# Tuning a minibinder against a PEP-CTERM domain protein

The target is a bacterial PEP-CTERM protein-sorting domain-containing protein.

Target sequence: MQTLRRLAVVSTVLLVHASVAPAQQTITFSADPFTGSTALTTPGRQIVGNELFTTFDPATDVFVFDPAVYGAYGIGSLSFAIGAVGSLPTTGVNTLVLAPSPIPFAAGTAANEIAARLTTSGAGFFVYFNSGLDVPRLVFSTDLNDENADLRVLARLTNLSGQGGRDALATFSSANFAVAVVPEPSSVLMLAAGLAAVGAHQAARRHRAGITARVRRT

Starting binder: NLDEIMKDWDGDERYQLRAMVENYQRHRREHHHGSGAARAEERAMLQRIMAYIREVRAAKAAQ

Structure prediction before any mutation:
Amino acid sequence: MQTLRRLAVVSTVLLVHASVAPAQQTITFSADPFTGSTALTTPGRQIVGNELFTTFDPATDVFVFDPAVYGAYGIGSLSFAIGAVGSLPTTGVNTLVLAPSPIPFAAGTAANEIAARLTTSGAGFFVYFNSGLDVPRLVFSTDLNDENADLRVLARLTNLSGQGGRDALATFSSANFAVAVVPEPSSVLMLAAGLAAVGAHQAARRHRAGITARVRRT
Amino acid sequence: NLDEIMKDWDGDERYQLRAMVENYQRHRREHHHGSGAARAEERAMLQRIMAYIREVRAAKAAQ
């Protein structure tokens, strides 16, 4: 029996496991979206910029909104819709991805088209492709149904450029947005509890695919 | 002169153009001695800026 051969096989297996680590990203918005701005006290629509520049993979990544912050704006749970503005539900949605149709260049133009489509008031989020910047942006609105609502541009998705970026917008889902899960200092226990709850919930609803779990690497 | 270009523009139009110009200026600073690919992207950014200016002007002329 050759001990050197067995050691080489074990080393190869360890290398394979180390190289398969998932590249998952959670992007958390925990600051008041209008901190340091007079937007909320200034009449008419204000657009607050200074957005986060980040990469984003719709297959694995999640935007997380702190409920302690966004609850003050009326954000409780997220209700997702995706499509051209003319095909969106007119009620019951607060988290929108505008795909596949191009939206005119400005965040305010996208917000106005959404406001014209919806029939009920409420704060919310939208993602649109900015053809002038050639990338998508994530925007928070104080009222998706109001053309005068203030807007905060939260993020610019720098890897989703050009036609590839436009196509990637169509792959967004409700899994890309969350309000719930605020990690505590003992985050290992909270992560384990969260993974167990997600696993149990998915098993109860259907038998098919597993869910990509959030895994923190160190 | 951006102020002259945007003289009759609304706030949303002005915000958008400023964001595109800032993006272009950042790209130029970060790629001052850039490759052919970096210069091609710089040209594409400028083309998008000019196309946006033309689009806004055309929309206002149609009113």

Nothing here is measured: the structures are computed, and each effect is judged by a score of the predicted interface.

## 1. N23Q

Binder N23, on helix 2, rests against target L133 and hydrogen-bonds to target R156. N23Q is expected to enhance affinity, and the variant becomes the reference, the design that subsequent mutations build on and are compared with. Glutamine keeps the L133 contact but bonds to that residue's backbone instead of R156. Its extra methylene probably brings the amide within reach.

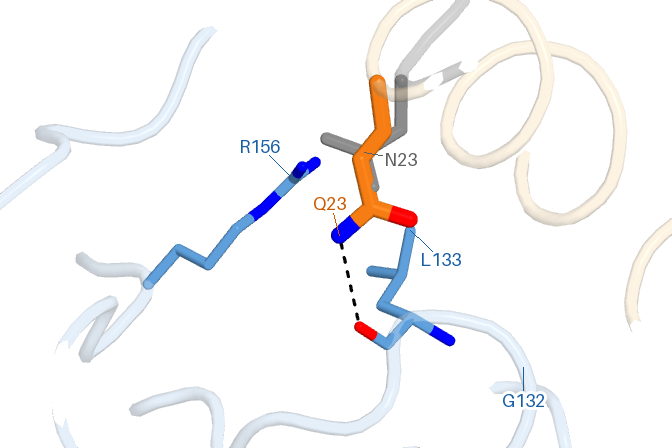
N23Q near target G132, L133 and R156, with the old side chain gray, the new one orange and target residues blue. Each close-up shows one of several predicted models, with close polar atoms joined by dashes; a bond that most other predictions lack is treated as absent in the text.

## 2. Y15V

Binder Y15, also on helix 2, lies against target I47, G49, R137 and V153 and hydrogen-bonds to E51 and R137. With valine, the design is predicted to bind much more weakly. No reliable binding mode emerges, plausibly because a short branched side chain replaces neither the ring's surface nor its hydroxyl.

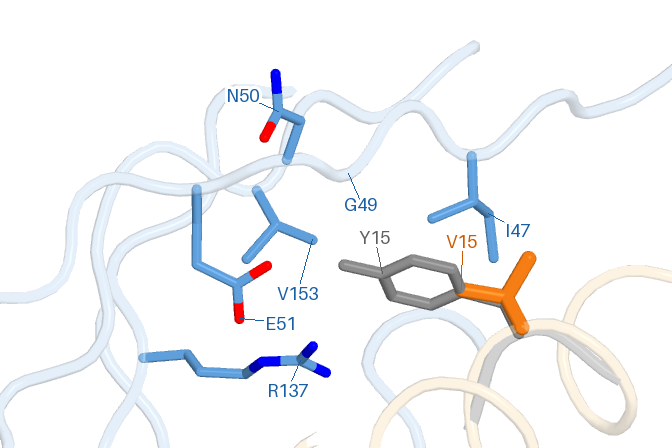
Y15V overlaid on the reference pose, with target I47, G49, E51, R137 and V153.

## 3. Q16M and Q23I

Binder Q16 touches target F105 and A106 and hydrogen-bonds to N130 and the F105 backbone, while binder Q23 bonds to the target's L133 backbone. The pair of mutations is predicted to be severely damaging. The complex cannot be placed with confidence. Both remove hydrogen-bonding amides, and either could be responsible.

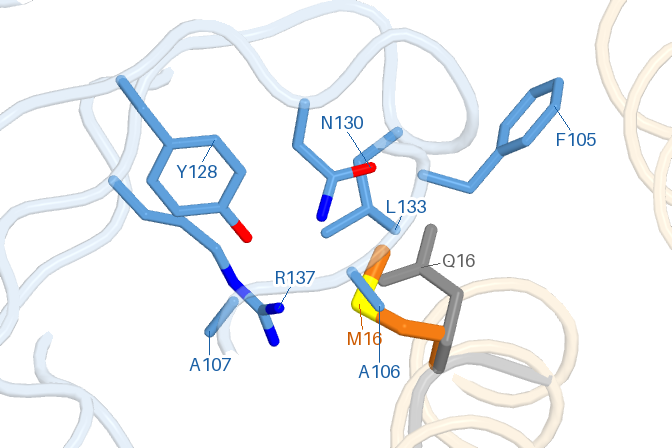
Q16M overlaid on the reference pose, near target F105, A106 and N130.

## 4. Q16F

This variant changes only binder Q16, the partner of target F105, A106 and N130. The predicted effect is strongly negative, and no dependable pose is found. A bulky ring that cannot form glutamine's hydrogen bonds probably suits this partly polar site poorly.

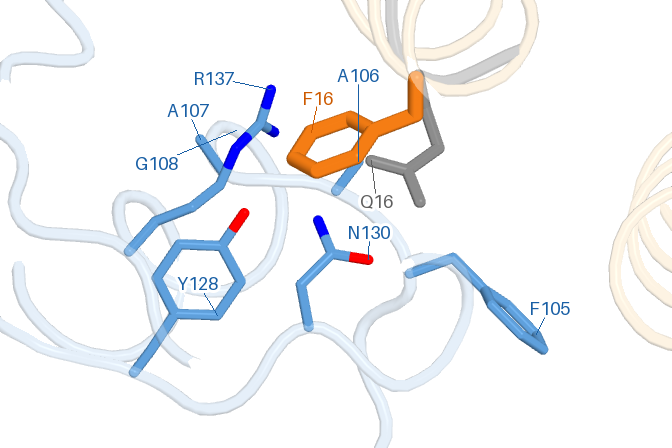
Q16F overlaid on the reference pose, near target F105, A106 and N130.

## 5. M20L

Binder M20, on helix 2, nestles against the target loop at G132 and L133. Leucine is expected to reduce affinity sharply, and the docking becomes uncertain. Both residues are hydrophobic, so shape is the likely issue: flexible, unbranched methionine may fit where forked leucine cannot.

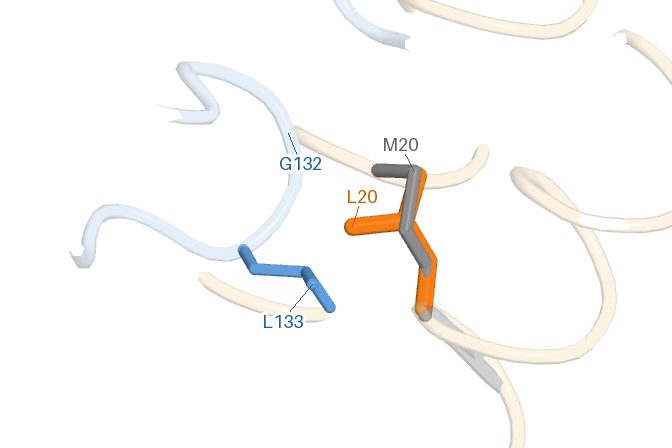
M20L overlaid on the reference pose, beside target G132 and L133.

## 6. E55D

Binder E55, on helix 3, leans on target F105. E55D is predicted to be tolerated, with essentially no change, so the reference stays. Aspartate only grazes F105. Binder D12 also loses hydrogen bonds to the target backbone at G108 and T109, and binder Y15 loses its bond to E51. These contacts apparently contribute little here.

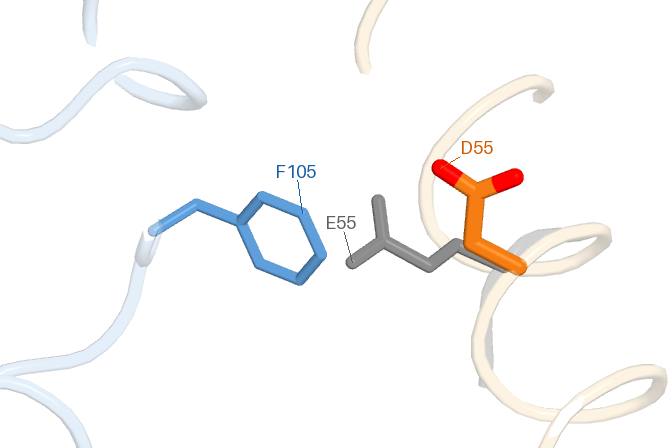
E55D beside target F105.

## 7. Q16K and R26E

Binder Q16 hydrogen-bonds to target N130 and the F105 backbone. Binder R26, on helix 2, touches target F53 and sits near the like-charged R156. The double variant is far inferior by the score and has no trustworthy pose. Glutamate might relieve repulsion at position 26, but its effect cannot be separated from that of lysine at the already sensitive position 16.

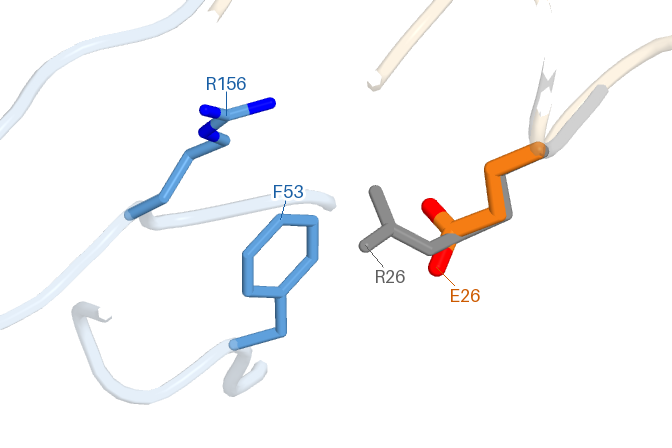
R26E overlaid on the reference pose, near target F53 and R156.

## 8. A19E and E55Y

Binder A19, on helix 2, touches target L133, and binder E55 touches target F105. This variant is predicted to bind much more tightly and becomes the new reference.

E19 keeps the L133 contact and forms salt bridges with target R137 and R156, which probably outweigh repulsion from nearby target E51. Y55 settles against target P104, and aromatic rings often pair well with proline. Binder D12 gains a salt bridge to target R45 while giving up I47 and its backbone bonds to G108 and T109. Because the mutations arrive together, neither can claim the gain alone.

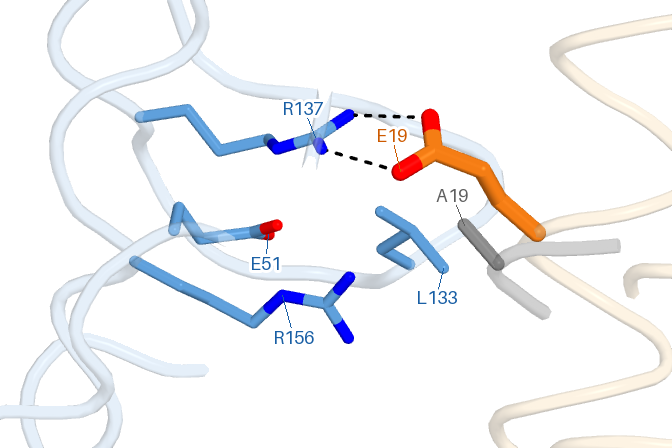
A19E among target E51, L133, R137 and R156.

## 9. Y55V

Binder Y55 rests on target P104. Replacing it with valine is expected to reduce affinity greatly. V55 contacts target F105 instead, and binder D12 loses both target R45 and G108. The tyrosine may therefore help hold the binder in a position that benefits distant contacts too.

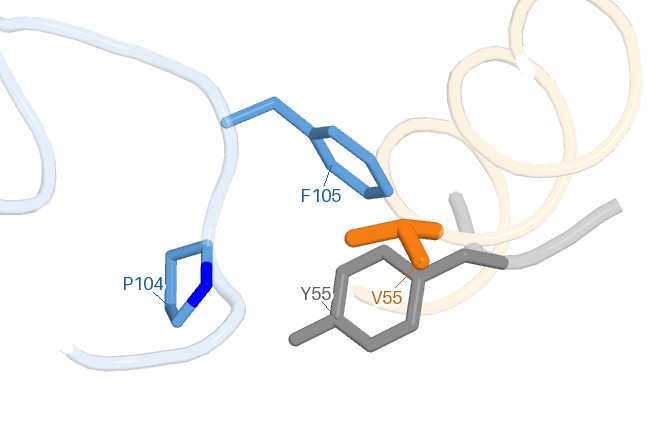
Y55V near target P104 and F105.

## 10. Y15R and E19I

In the current reference, binder Y15 lies against target I47, and binder E19 pairs with target R137 and R156. The predicted effect of changing both is strongly negative, and no convincing complex forms. Removing an acid while adding a base near these arginines is probably unfavorable, although the two contributions are not resolved.

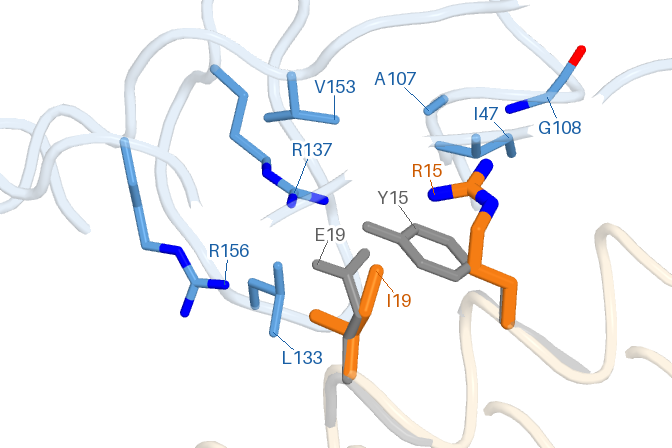
Y15R and E19I overlaid on the reference pose, near target I47, L133, R137 and R156.

## 11. M45I

Binder M45, on helix 3, has no persistent contact with the target. Isoleucine leaves predicted affinity about the same and is not carried forward. It makes no lasting contact either, consistent with a position outside the interface.

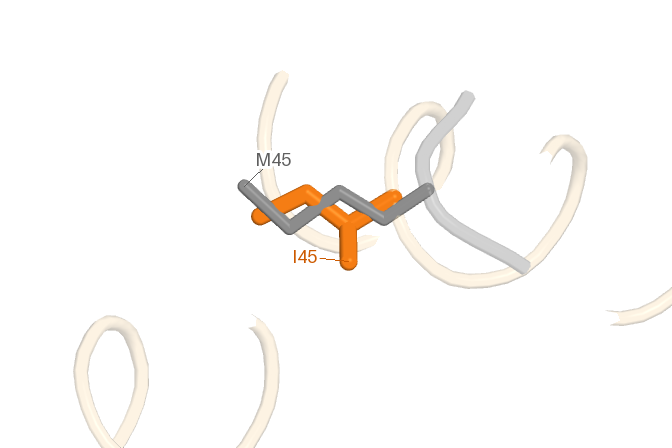
M45I, with no target residue close enough to draw.

## 12. R48N

Binder R48, on helix 3, lies against target G132 and D134, hydrogen-bonding to the G132 backbone and forming a salt bridge with D134. R48N is predicted to be highly damaging. Asparagine retains the backbone bond, and binder Q23 gains a bond to target R156, but the packing and salt bridge disappear. Arginine's length and charge thus seem to matter beyond the backbone bond.

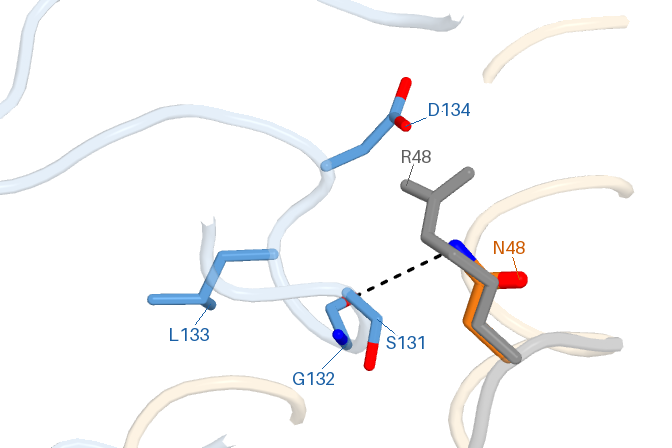
R48N beside target S131, G132, L133 and D134.

## 13. E19I

Here the only residue changed is binder E19, which touches target L133 and bridges R137 and R156. The variant is predicted to bind far more weakly. I19 finds no stable partner and the binder shifts: its D12 loses target R45 and G108, and its R48 no longer lies against G132. The glutamate's salt bridges appear to anchor the whole arrangement.

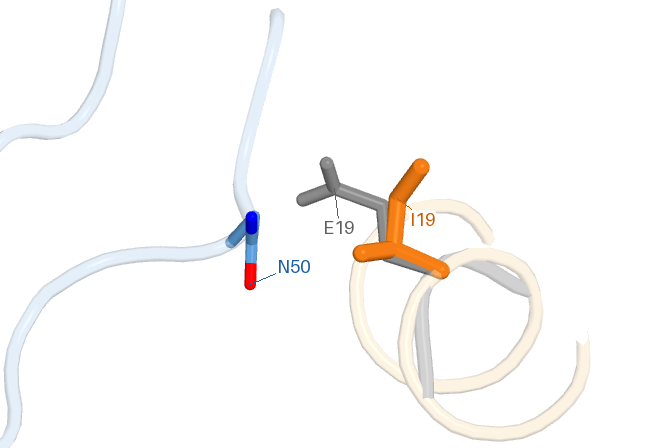
E19I near target N50, with the old binder overlaid on the new pose.

## 14. E19R

This mutation reverses the charge of binder E19, the partner of target R137 and R156. By the score the variant is greatly inferior, and its placement is unreliable. Repulsion from the target's arginines probably exceeds any attraction to its E51.

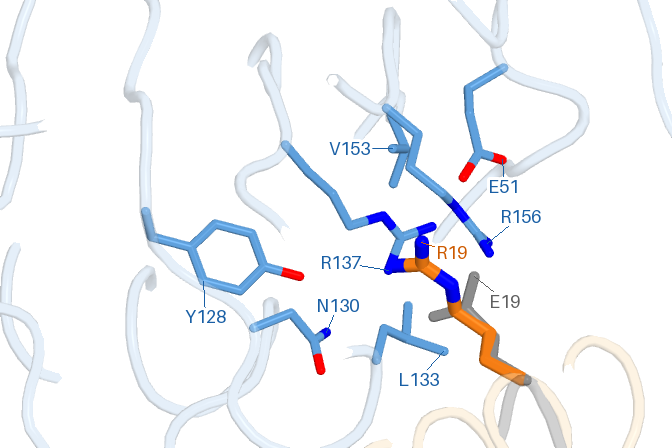
E19R overlaid on the reference pose, near target E51, L133, R137 and R156.

## 15. D12Y and Y55L

Binder D12, on helix 2, forms a salt bridge with target R45 and touches G108, while binder Y55 contacts target P104. Together the mutations are expected to reduce affinity substantially. Y12 hydrogen-bonds to R45 and lies against R45, I47 and G108, and L55 still reaches P104. However, the pose moves, and binder R48 loses its packing against target G132. The added contacts apparently fail to offset the lost charge, the smaller residue at 55, or both.

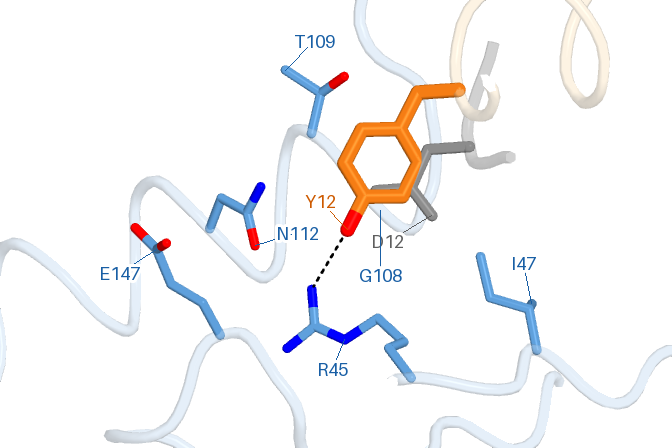
D12Y near target R45, I47 and G108.

## 16. Q16D and Y55M

Binder Q16 now touches target A106 and hydrogen-bonds to N130, and binder Y55 sits on target P104. The predicted effect is again strongly negative, with no credible pose, so the reference stands. Aspartate is shorter than glutamine and cannot donate a hydrogen bond, while methionine lacks tyrosine's ring. Either loss might explain the result.

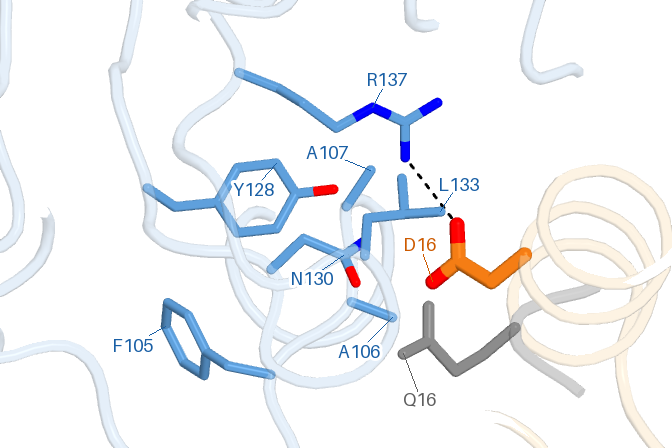
Q16D overlaid on the reference pose, near target F105, A106 and N130.

## What this target wants

The best design is variant 8, carrying N23Q, A19E and E55Y. Its interface is modelled with confidence, and it is predicted to bind much more tightly than the starting binder.

Final binder: NLDEIMKDWDGDERYQLREMVEQYQRHRREHHHGSGAARAEERAMLQRIMAYIRYVRAAKAAQ

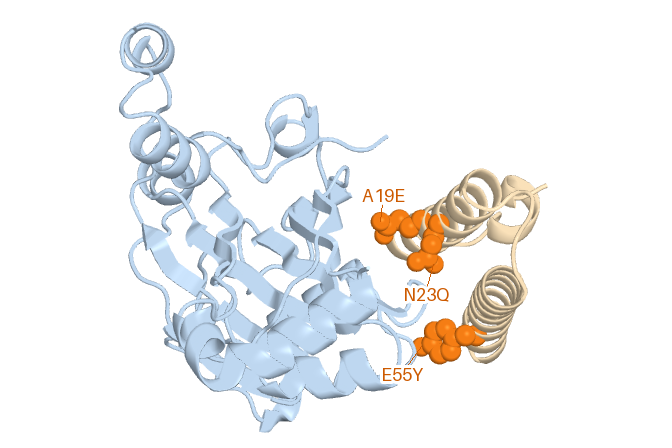
The final complex, with the target pale blue, the binder pale orange and the side chains changed from the start as orange spheres.

On binder helix 2, the predictions favor an acid at 19 facing target R137 and R156, tyrosine at 15 against I47, and methionine at 20 against G132 and L133. They also favor glutamine at 16, bonding to target N130, and at 23, reaching the L133 backbone. Binder D12 pairs with target R45 and binder R26 touches F53, but neither is tested alone.

On binder helix 3, they favor arginine at 48 for target D134 and G132, and tyrosine at 55 for P104. Binder position 45 accepts isoleucine without benefit.

The predictions argue against a basic or hydrophobic replacement for the binder's E19, valine at 15 or 55, an aromatic ring at 16, and a short neutral residue at 48. Even leucine for methionine at 20 fares badly, suggesting that this surface needs a close match in shape as well as in charge.